Substitutions in an antibody against a carboxymuconolactone decarboxylase-like protein

Our target was a carboxymuconolactone decarboxylase-like domain-containing protein from Alphaproteobacteria. The site was a mostly helical surface with adjoining loops, and the binder was an antibody Fv.

The target sequence: MALKKEDPAFQAGREMRKQLFGAGSIERLDAADDFHEPLENYVTAACFGETWTRPGLTLRERSLITMAICAALNRHTPLKRLVKCAVQNGATKEDIREVLLQTTLYIGVAGGVESWGLAAEALKEIDAY

The starting antibody: VH: QVQLVQSGAEVKKPGASVKVSCKASGYTLTIGTINWVRQAPGQGLEWMGDIFLVLNEKQYDKKFQGRVTMTRDTSISTAYMELSRLRSDDTAVYYCARTIIDSETGKMEDVWGQGTTVTVSS VL: DIQMTQSPSFLSASVGDRVTITCRASQGISYTLAWYQQKPEKAPKRLIYAASRLESGVPSRFSGSGSGTEFTLTISSLQPEDFATYYCQQDYSTRWTFGQGTKLEIK

Backbone model:
């Protein structure tokens, strides 16, 4: 069941999305059509409102973990987005390189090389390379 | 100990441009959002636009679209707001304000510069 | 655009009084409303965010309430240092909008 936009979790998630990804992310959320709206509402509330707001890991740690998962599952567009999010949350280029090295050990060279290339692209796009 | 230090007061003639700087003290200005707000003498607060620093993404209020440019230079931890084709009603105090989530505590921080007085007179 | 209408524009009160300032949004903005205090010759200072949450270091005599379109700022026992202009500000859209302000004078 999609969460209602009035719910506190959705409102917290909307704010978290704005802080992590800027106004463009909110414009995408607000422009969602009837097909995408349930997904956008669920992600905003459950992911950003209830999970990313939890104190048990820092925002930097959450960014790096999610980046590693995206690399392992070959989620190219989310991977680039999460590299930028990691920088937004205080990760250094060196932090990102160490996470990719760790991930490559367990996913193999082919997946690793591709993920390194995408991360380098993302870092160059924001002048953090 | 984060502070935003803005450039000094400026006196300009109509038709000129002004560029106000906003320099972060205590850390590198690479993340967060810088909002620009002005206040004419005796008047309320007026939002001009913002820049999302990590992505270098800008949005401007319609009133200023076409006359305002917001930029940043991360190498010197400085954000800029430039307003062109100045008119007498652009006389105001211009503020920068930074909103950021503290990566260690998760708390929202709201920091304002001291303001920059811009006077436009013939 | 979301318009914020603030009332009253001017308020005169004595030390110890309870003061209430209201703010109305032109459309529903949920809880995404902040209150700012501005003293002469100073930058604005945020007192309250998310309609009712106090910023760190703000005295407990300040409180906020409301949701949707109607919001209030209350000062339970006015102090001499509370002389200032107060602004509400919506943060629901990607763009900020401020109320016109309420100037509070202490008698």
């Amino acid at each position: 069941m999609a969460l209602k936009k009035e719910d506190p979790a959705f409102q917290a998630g909307r704010e978290m999305r704005k802080q992590l990804f800027g106004a463009g992310s909110i414009e995408r959320l607000d422009a969602a059509d009837d097909f995408h709206e349930p997904l956008e509402n669920y992600v905003t509330a459950a992911c950003f409102g209830e999970t990313w707001t939890r104190p048990g890991l820092t925002l930097r740690e959450r960014s790096l973990i999610t980046m590693a998962i995206c690399a392992a599952l070959n989620r190219h567009t989310p991977l680039k987005r999460l590299v930028k999010c990691a920088v937004q949350n205080g990760a250094t280029k060196e932090d990102i390189r160490e996470v990719l090295l760790q991930t490559t050990l367990y996913i193999g060279v082919a997946g690793g090389v591709e993920s390194w290339g995408l991360a380098a692209e993302a870092l160059k796009e924001i002048d953090a390379y | 100990q984060v502070q935003l230090v803005q450039s000094g007061a400026e006196v300009k003639k109509p038709g000129a441009s002004v560029k106000v700087s906003c320099k972060a003290s205590g850390y590198t200005l690479t993340i967060g959002t810088i909002n620009w707000v002005r206040q004419a003498p005796g008047q309320g607060l007026e939002w001009m636009g913002d820049i999302f620093l990590v992505l270098n993404e800008k949005q401007y209020d319609k009133k200023f679209q076409g006359r305002v440019t917001m930029t940043r230079d991360t190498s010197i931890s400085t954000a800029y707001m430039e307003l062109s084709r100045l008119r007498s009603d652009d006389t105001a105090v211009y503020y920068c304000a930074r909103t950021i989530i503290d990566s260690e505590t998760g708390k929202m921080e709201d920091v304002w510069g001291q303001g920059t007085t811009v006077t436009v007179s013939s | 655009d979301i318009q914020m209408t603030q009332s009253p524009s001017f308020l005169s009160a004595s030390v110890g009084d309870r003061v209430t300032i209201t703010c109305r949004a032109s459309q529903g903005i949920s809880y995404t409303l902040a209150w700012y205090q501005q003293k002469p010759e100073k930058a604005p200072k945020r007192l309250i965010y998310a309609a009712s949450r106090l910023e760190s270091g703000v005295p407990s005599r300040f409180s906020g309430s409301g949701s949707g379109t109607e919001f209030t700022l209350t000062i339970s026992s006015l102090q001499p240092e509370d002389f200032a202009t107060y602004y509400c500000q919506q943060d629901y859209s990607t763009r900020w909008t401020f109320g016109q302000g309420t100037k509070l004078e202490i008698k």

All structures and outcomes here were predicted rather than measured, and real binding may differ. Numbering runs sequentially along each chain.

At the outset, the heavy chain lay against target Gln19, Phe21 and Gln88, while the light chain met target Gln11, Arg14 and Lys18. Each variant was built on the current lead, initially this design, and compared with it. Its substitutions were dropped unless it took the lead.

We began with heavy-chain p.Phe52Leu and p.Leu55Arg, and what they did, basically, was sharply reduce predicted binding. The phenylalanine had rested against target Phe21, Gly22 and Gln88, and the leucine against target Lys84. The variant could not be placed reliably, so we can only suspect the lost ring or the positive charge introduced near a lysine.

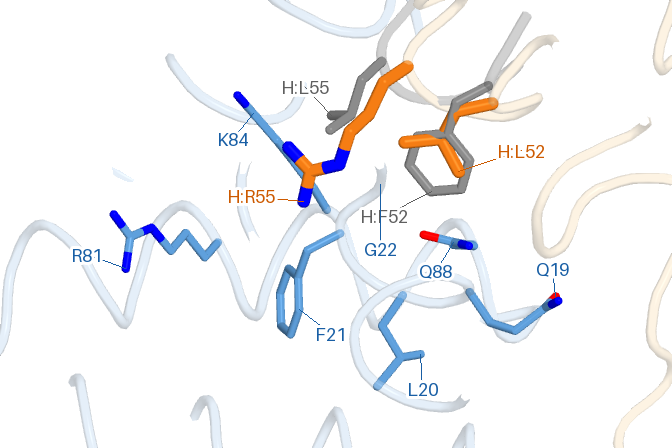
Heavy-chain p.Phe52Leu and p.Leu55Arg, with old side chains in gray, new ones in orange and target residues, including Phe21, Lys84 and Gln88, in blue. Dashes in these pictures mark polar contacts in a single prediction; some don't hold up in repeat predictions, and the text doesn't count them.

By the model's reckoning, the variant with heavy-chain p.Ser103Arg and light-chain p.Thr94Pro was a much weaker binder than the current lead. The arginine, like the serine, only grazed the target. The proline kept threonine's packing against target Ala23 and Ile26 and added Glu27, so the contacts did not explain the drop.

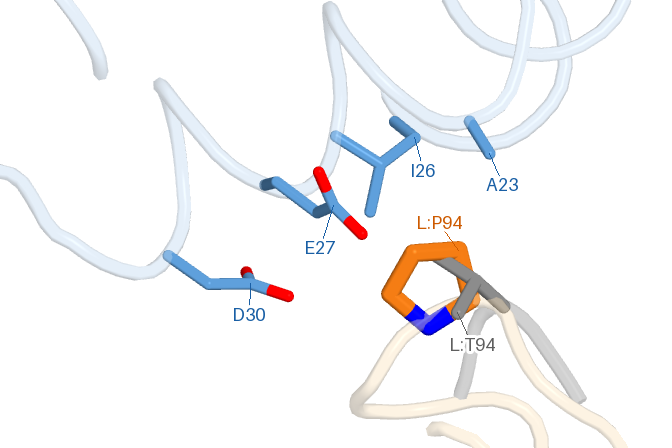
Light-chain p.Thr94Pro beside target Ala23, Ile26 and Glu27.

Here heavy-chain p.Phe52His and p.Met108Tyr lowered predicted binding steeply. Histidine exchanged phenylalanine's packing for hydrogen bonds to target Gln88 and the Gln19 backbone, while tyrosine leaned on target Glu15 instead of Gln19. The new polar bonds may have been poor compensation for a buried hydrophobic ring.

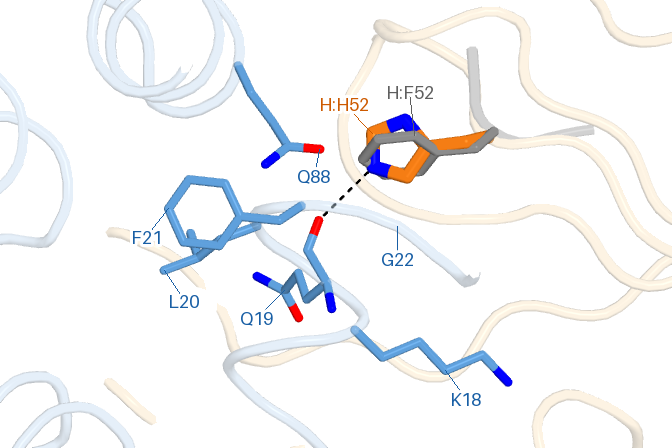
Heavy-chain p.Phe52His among target Gln19, Phe21 and Gln88.

As far as modelled binding went, heavy-chain p.Gly32Ala with light-chain p.Ser30Thr was highly detrimental. The threonine hydrogen-bonded to target Gln11, where serine had simply packed. But glycine's backbone bond to target Gln88 gave way to alanine packing on target Gln19, and heavy-chain Phe52 also lost touch with that same Gln88. Perhaps even a methyl group crowded this spot.

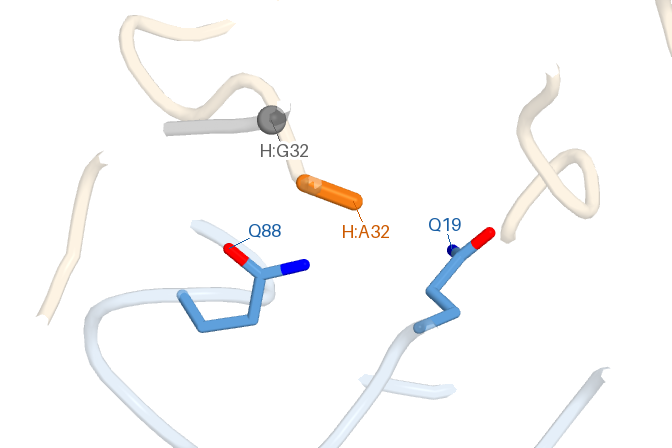
Heavy-chain p.Gly32Ala with target Gln19 and Gln88.

The outcome of heavy-chain p.Phe52Asn and p.Thr99Lys was a large loss of predicted binding. A small amide replaced the ring beside target Phe21, and a long, charged side chain replaced a threonine that had brushed target Gln19. No dependable structure emerged to show which mattered.

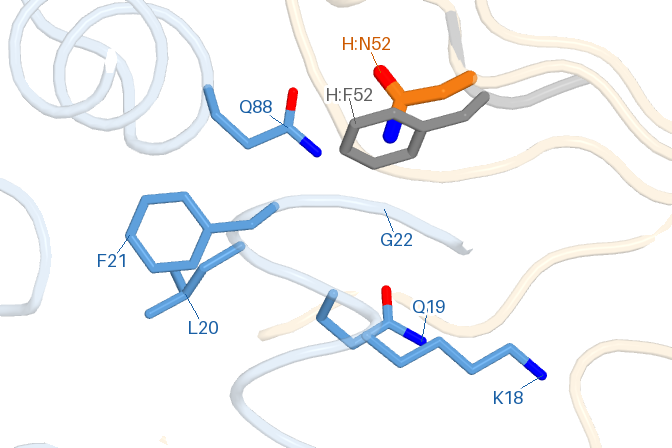
Heavy-chain p.Phe52Asn near target Phe21, Gly22 and Gln88.

What heavy-chain p.Phe52His and p.Ile100His did was greatly reduce expected binding. Heavy-chain position 100 stayed in glancing contact with target Gln19, while position 52 again traded its packing for a bond to that residue's backbone. The repeated pattern suggested that the phenylalanine mattered, although it had not been changed alone.

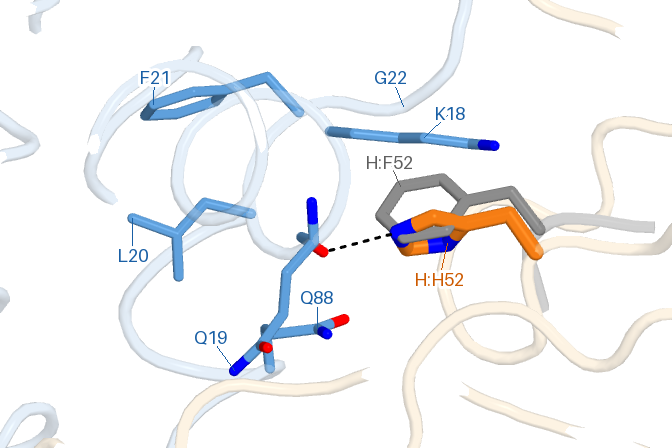
Heavy-chain p.Phe52His facing target Gln19, Phe21 and Gly22.

The model judged the variant with heavy-chain p.Thr99Ser and light-chain p.Asp91Arg a far weaker binder, and could not settle on its placement. The threonine had been peripheral, but the aspartate had held target Lys18 through a salt bridge and a backbone hydrogen bond. Reversing that charge plausibly cost more than it gained by easing repulsion from target Glu15.

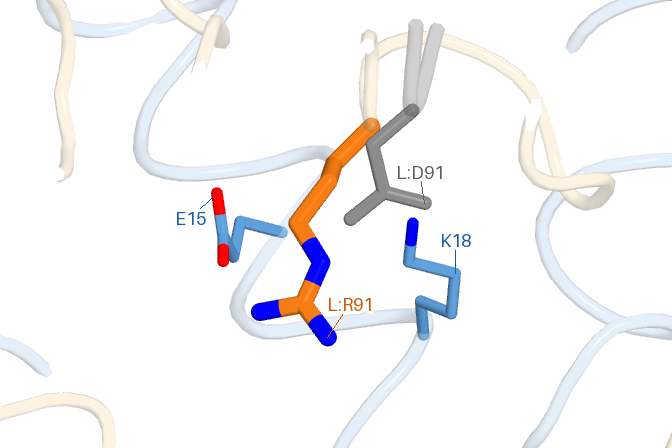
Light-chain p.Asp91Arg with target Glu15 and Lys18.

Heavy-chain p.Gly32Glu and p.Ile100Ala lowered computed binding severely. The isoleucine had scarcely met the target, whereas the glycine backbone had bonded to target Gln88. Glutamate may have obstructed that close approach, but the modelled complex was too uncertain to tell.

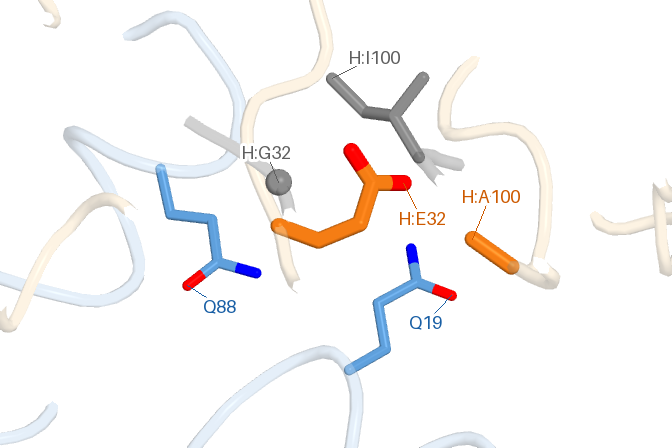
Heavy-chain p.Gly32Glu and p.Ile100Ala near target Gln19 and Gln88.

For predicted binding, heavy-chain p.Ile101Leu and p.Met108Leu were beneficial, and both were carried forward. As before, position 101 packed against target Met16, Gln19 and Leu59, and position 108 against target Gln19. Elsewhere, light-chain Tyr31 gained a hydrogen bond to the target Ala12 backbone. Similar hydrophobic chemistry in a different shape may have seated the antibody more snugly.

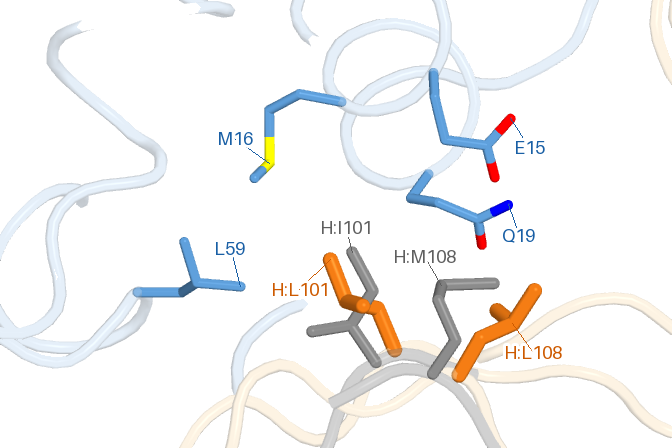
Heavy-chain p.Ile101Leu and p.Met108Leu beside target Met16, Gln19 and Leu59.

The outcome of heavy-chain p.Ile31Thr and p.Glu104Asp was a gain in modelled binding, making this the current lead. Threonine still rested on target Gln88, and aspartate, like glutamate, only skimmed target Thr58. Neighbouring heavy-chain Ser103, however, gained a hydrogen bond to the target Arg60 backbone, so the benefit may have been indirect.

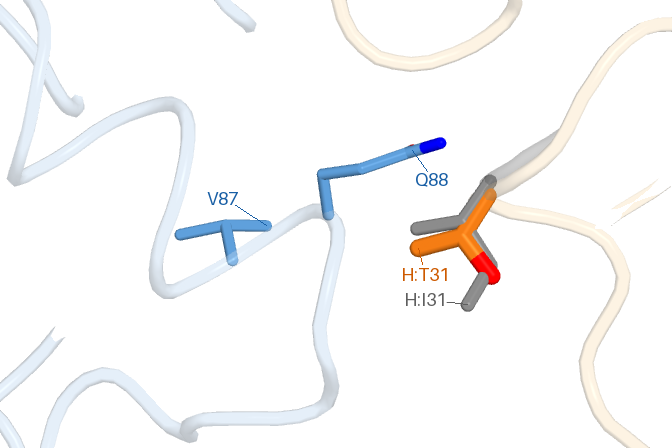
Heavy-chain p.Ile31Thr with target Val87 and Gln88.

What heavy-chain p.Gly106Arg and light-chain p.Tyr31Asn did, basically, was boost predicted binding, and both were kept. The glycine had made no lasting contact. Arginine lay against target Leu59 and hydrogen-bonded to the backbone of target Trp52, Thr53, Arg54 and Leu57. Its long arm ends in a broad array of hydrogen-bond donors, well suited to a loop's exposed carbonyls.

Against that, it sat near the positive charge of target Arg62, the asparagine gave up tyrosine's packing on target Gln11, and heavy-chain Leu108 eased away from target Gln19. Arginine's new bonds were the likeliest source of the gain, though the pairing left that an inference.

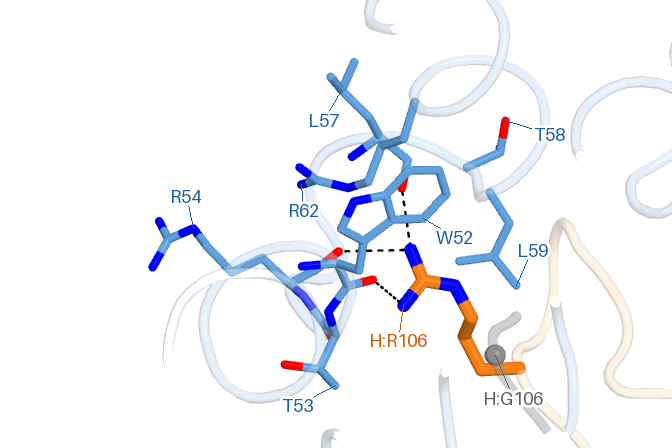
Heavy-chain p.Gly106Arg alongside target Trp52, Thr53, Arg54, Leu57 and Arg62.

By the model's reckoning, heavy-chain p.Glu57Lys and p.Arg106Lys made a much weaker binder than the current lead. Position 57 lost only faint contacts. At 106, lysine kept the charge but lost the backbone bonds, merely resting on target Thr53. Light-chain Asp91 also shifted its backbone bond from target Lys18 to Arg14. Positive charge alone was apparently no replacement for arginine's geometry.

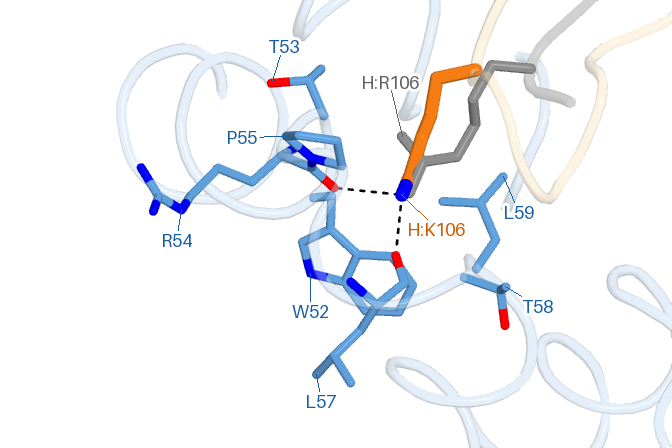
Heavy-chain p.Arg106Lys near target Trp52, Thr53 and Arg54.

Here heavy-chain p.Leu108Phe and light-chain p.Tyr92Trp lowered expected binding. Phenylalanine packed against target Gln19, which leucine had only brushed. Tryptophan preserved the packing on target Gln11 and Arg14 and the backbone bond to the latter, but lacked tyrosine's hydrogen bond to Gln11, a possible reason for the decline.

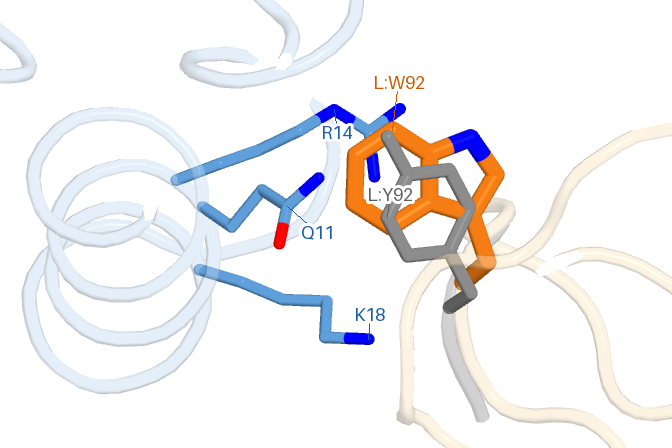
Light-chain p.Tyr92Trp with target Gln11, Arg14 and Lys18.

As far as computed binding went, heavy-chain p.Leu108Ile with light-chain p.Tyr92Asn was strongly detrimental. Isoleucine made closer contact with target Glu15 and Gln19, but asparagine retained only the backbone bond to target Arg14. Losing the aromatic packing as well as the bond to target Gln11 might explain the larger fall.

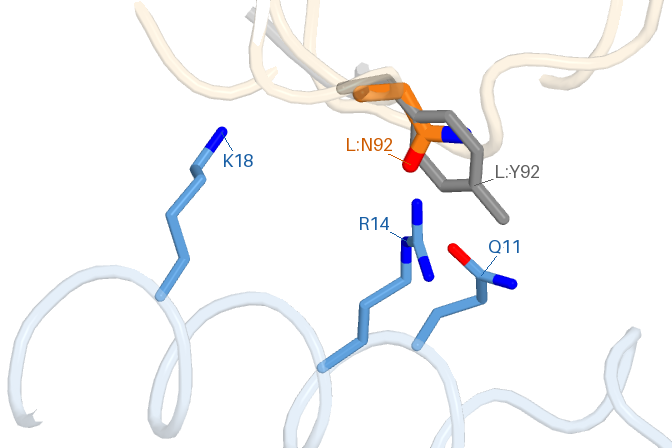
Light-chain p.Tyr92Asn beside target Gln11, Arg14 and Lys18.

The outcome of heavy-chain p.Val54Trp and p.Leu101Met was a large loss of predicted binding. Methionine kept leucine's partners, while tryptophan held target Gln88 and Ile126 but lost Val87. Heavy-chain Ser103 lost its packing on target Asn89, and heavy-chain Arg106 its bond to target Thr53. The bulky ring may have nudged the wider interface out of place.

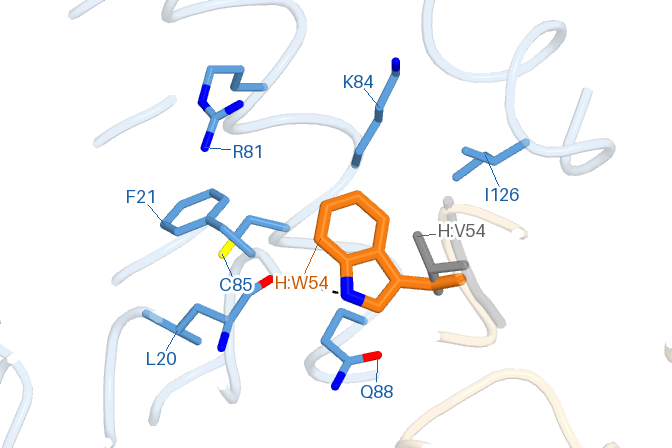
Heavy-chain p.Val54Trp among target Lys84, Gln88 and Ile126.

What heavy-chain p.Ile34Leu and p.Arg106Tyr did was reduce modelled binding. Position 34 had no consistent contact either way. Tyrosine packed against target Thr53 and Leu59 and kept bonds to the Arg54 and Leu57 backbone, but lost those to Trp52 and Thr53. It seemed only a partial stand-in for arginine.

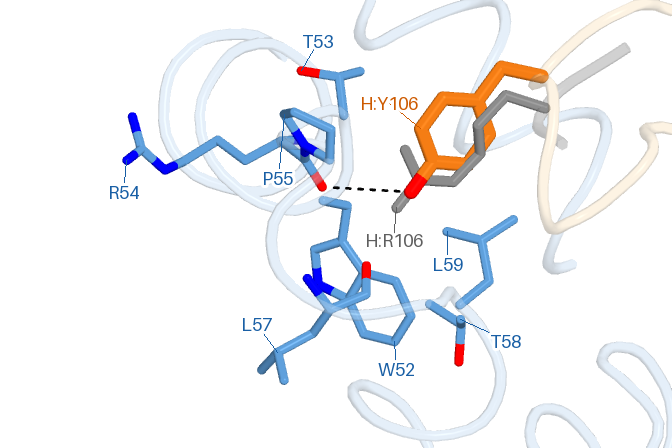
Heavy-chain p.Arg106Tyr with target Thr53, Arg54, Leu57 and Leu59.

The model rated the variant with heavy-chain p.Val54Met and p.Arg106His a weaker binder than the current lead. Histidine packed on target Thr53 and Leu59 but bonded only to the Thr53 backbone, and methionine exchanged target Val87 for Lys84. Heavy-chain Gly32 also lost its bond to target Gln88. Either histidine's shorter reach or methionine's extra length could have contributed.

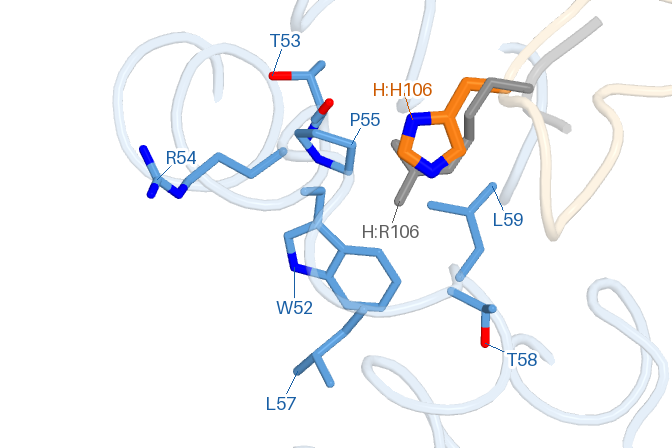
Heavy-chain p.Arg106His near target Thr53 and Leu59.

The best design overall carried heavy-chain p.Ile31Thr, p.Ile101Leu, p.Glu104Asp, p.Gly106Arg and p.Met108Leu, plus light-chain p.Tyr31Asn. It was predicted to bind far better than the start, with a confidently modelled interface.

Its sequence: VH: QVQLVQSGAEVKKPGASVKVSCKASGYTLTTGTINWVRQAPGQGLEWMGDIFLVLNEKQYDKKFQGRVTMTRDTSISTAYMELSRLRSDDTAVYYCARTILDSDTRKLEDVWGQGTTVTVSS VL: DIQMTQSPSFLSASVGDRVTITCRASQGISNTLAWYQQKPEKAPKRLIYAASRLESGVPSRFSGSGSGTEFTLTISSLQPEDFATYYCQQDYSTRWTFGQGTKLEIK

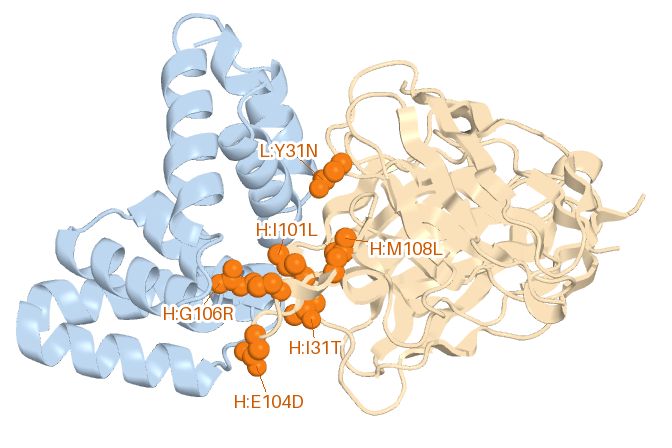
The whole final complex, with the target in pale blue, the antibody in pale orange and side chains that differ from the start as orange spheres.

So what did this target want, bearing in mind that substitutions always came in pairs? On the heavy chain, the predictions favored a hydrophobic ring at 52 against target Phe21, glycine at 32 and compact valine at 54 beside target Gln88, and leucines at 101 and 108 near target Gln19. They also favored hydrogen-bond donors for the target backbone between Trp52 and Arg60, supplied by heavy-chain Arg106 and Ser103. On the light chain, they favored aspartate at 91 for target Lys18 and tyrosine at 92 for target Gln11 and Arg14.

The predictions argued against smaller or polar replacements for heavy-chain Phe52, added bulk at heavy-chain 32 or 54, and reversing the charge of light-chain Asp91. They also discouraged replacing heavy-chain Arg106 or light-chain Tyr92 with residues that kept the charge or the ring but sacrificed hydrogen bonds.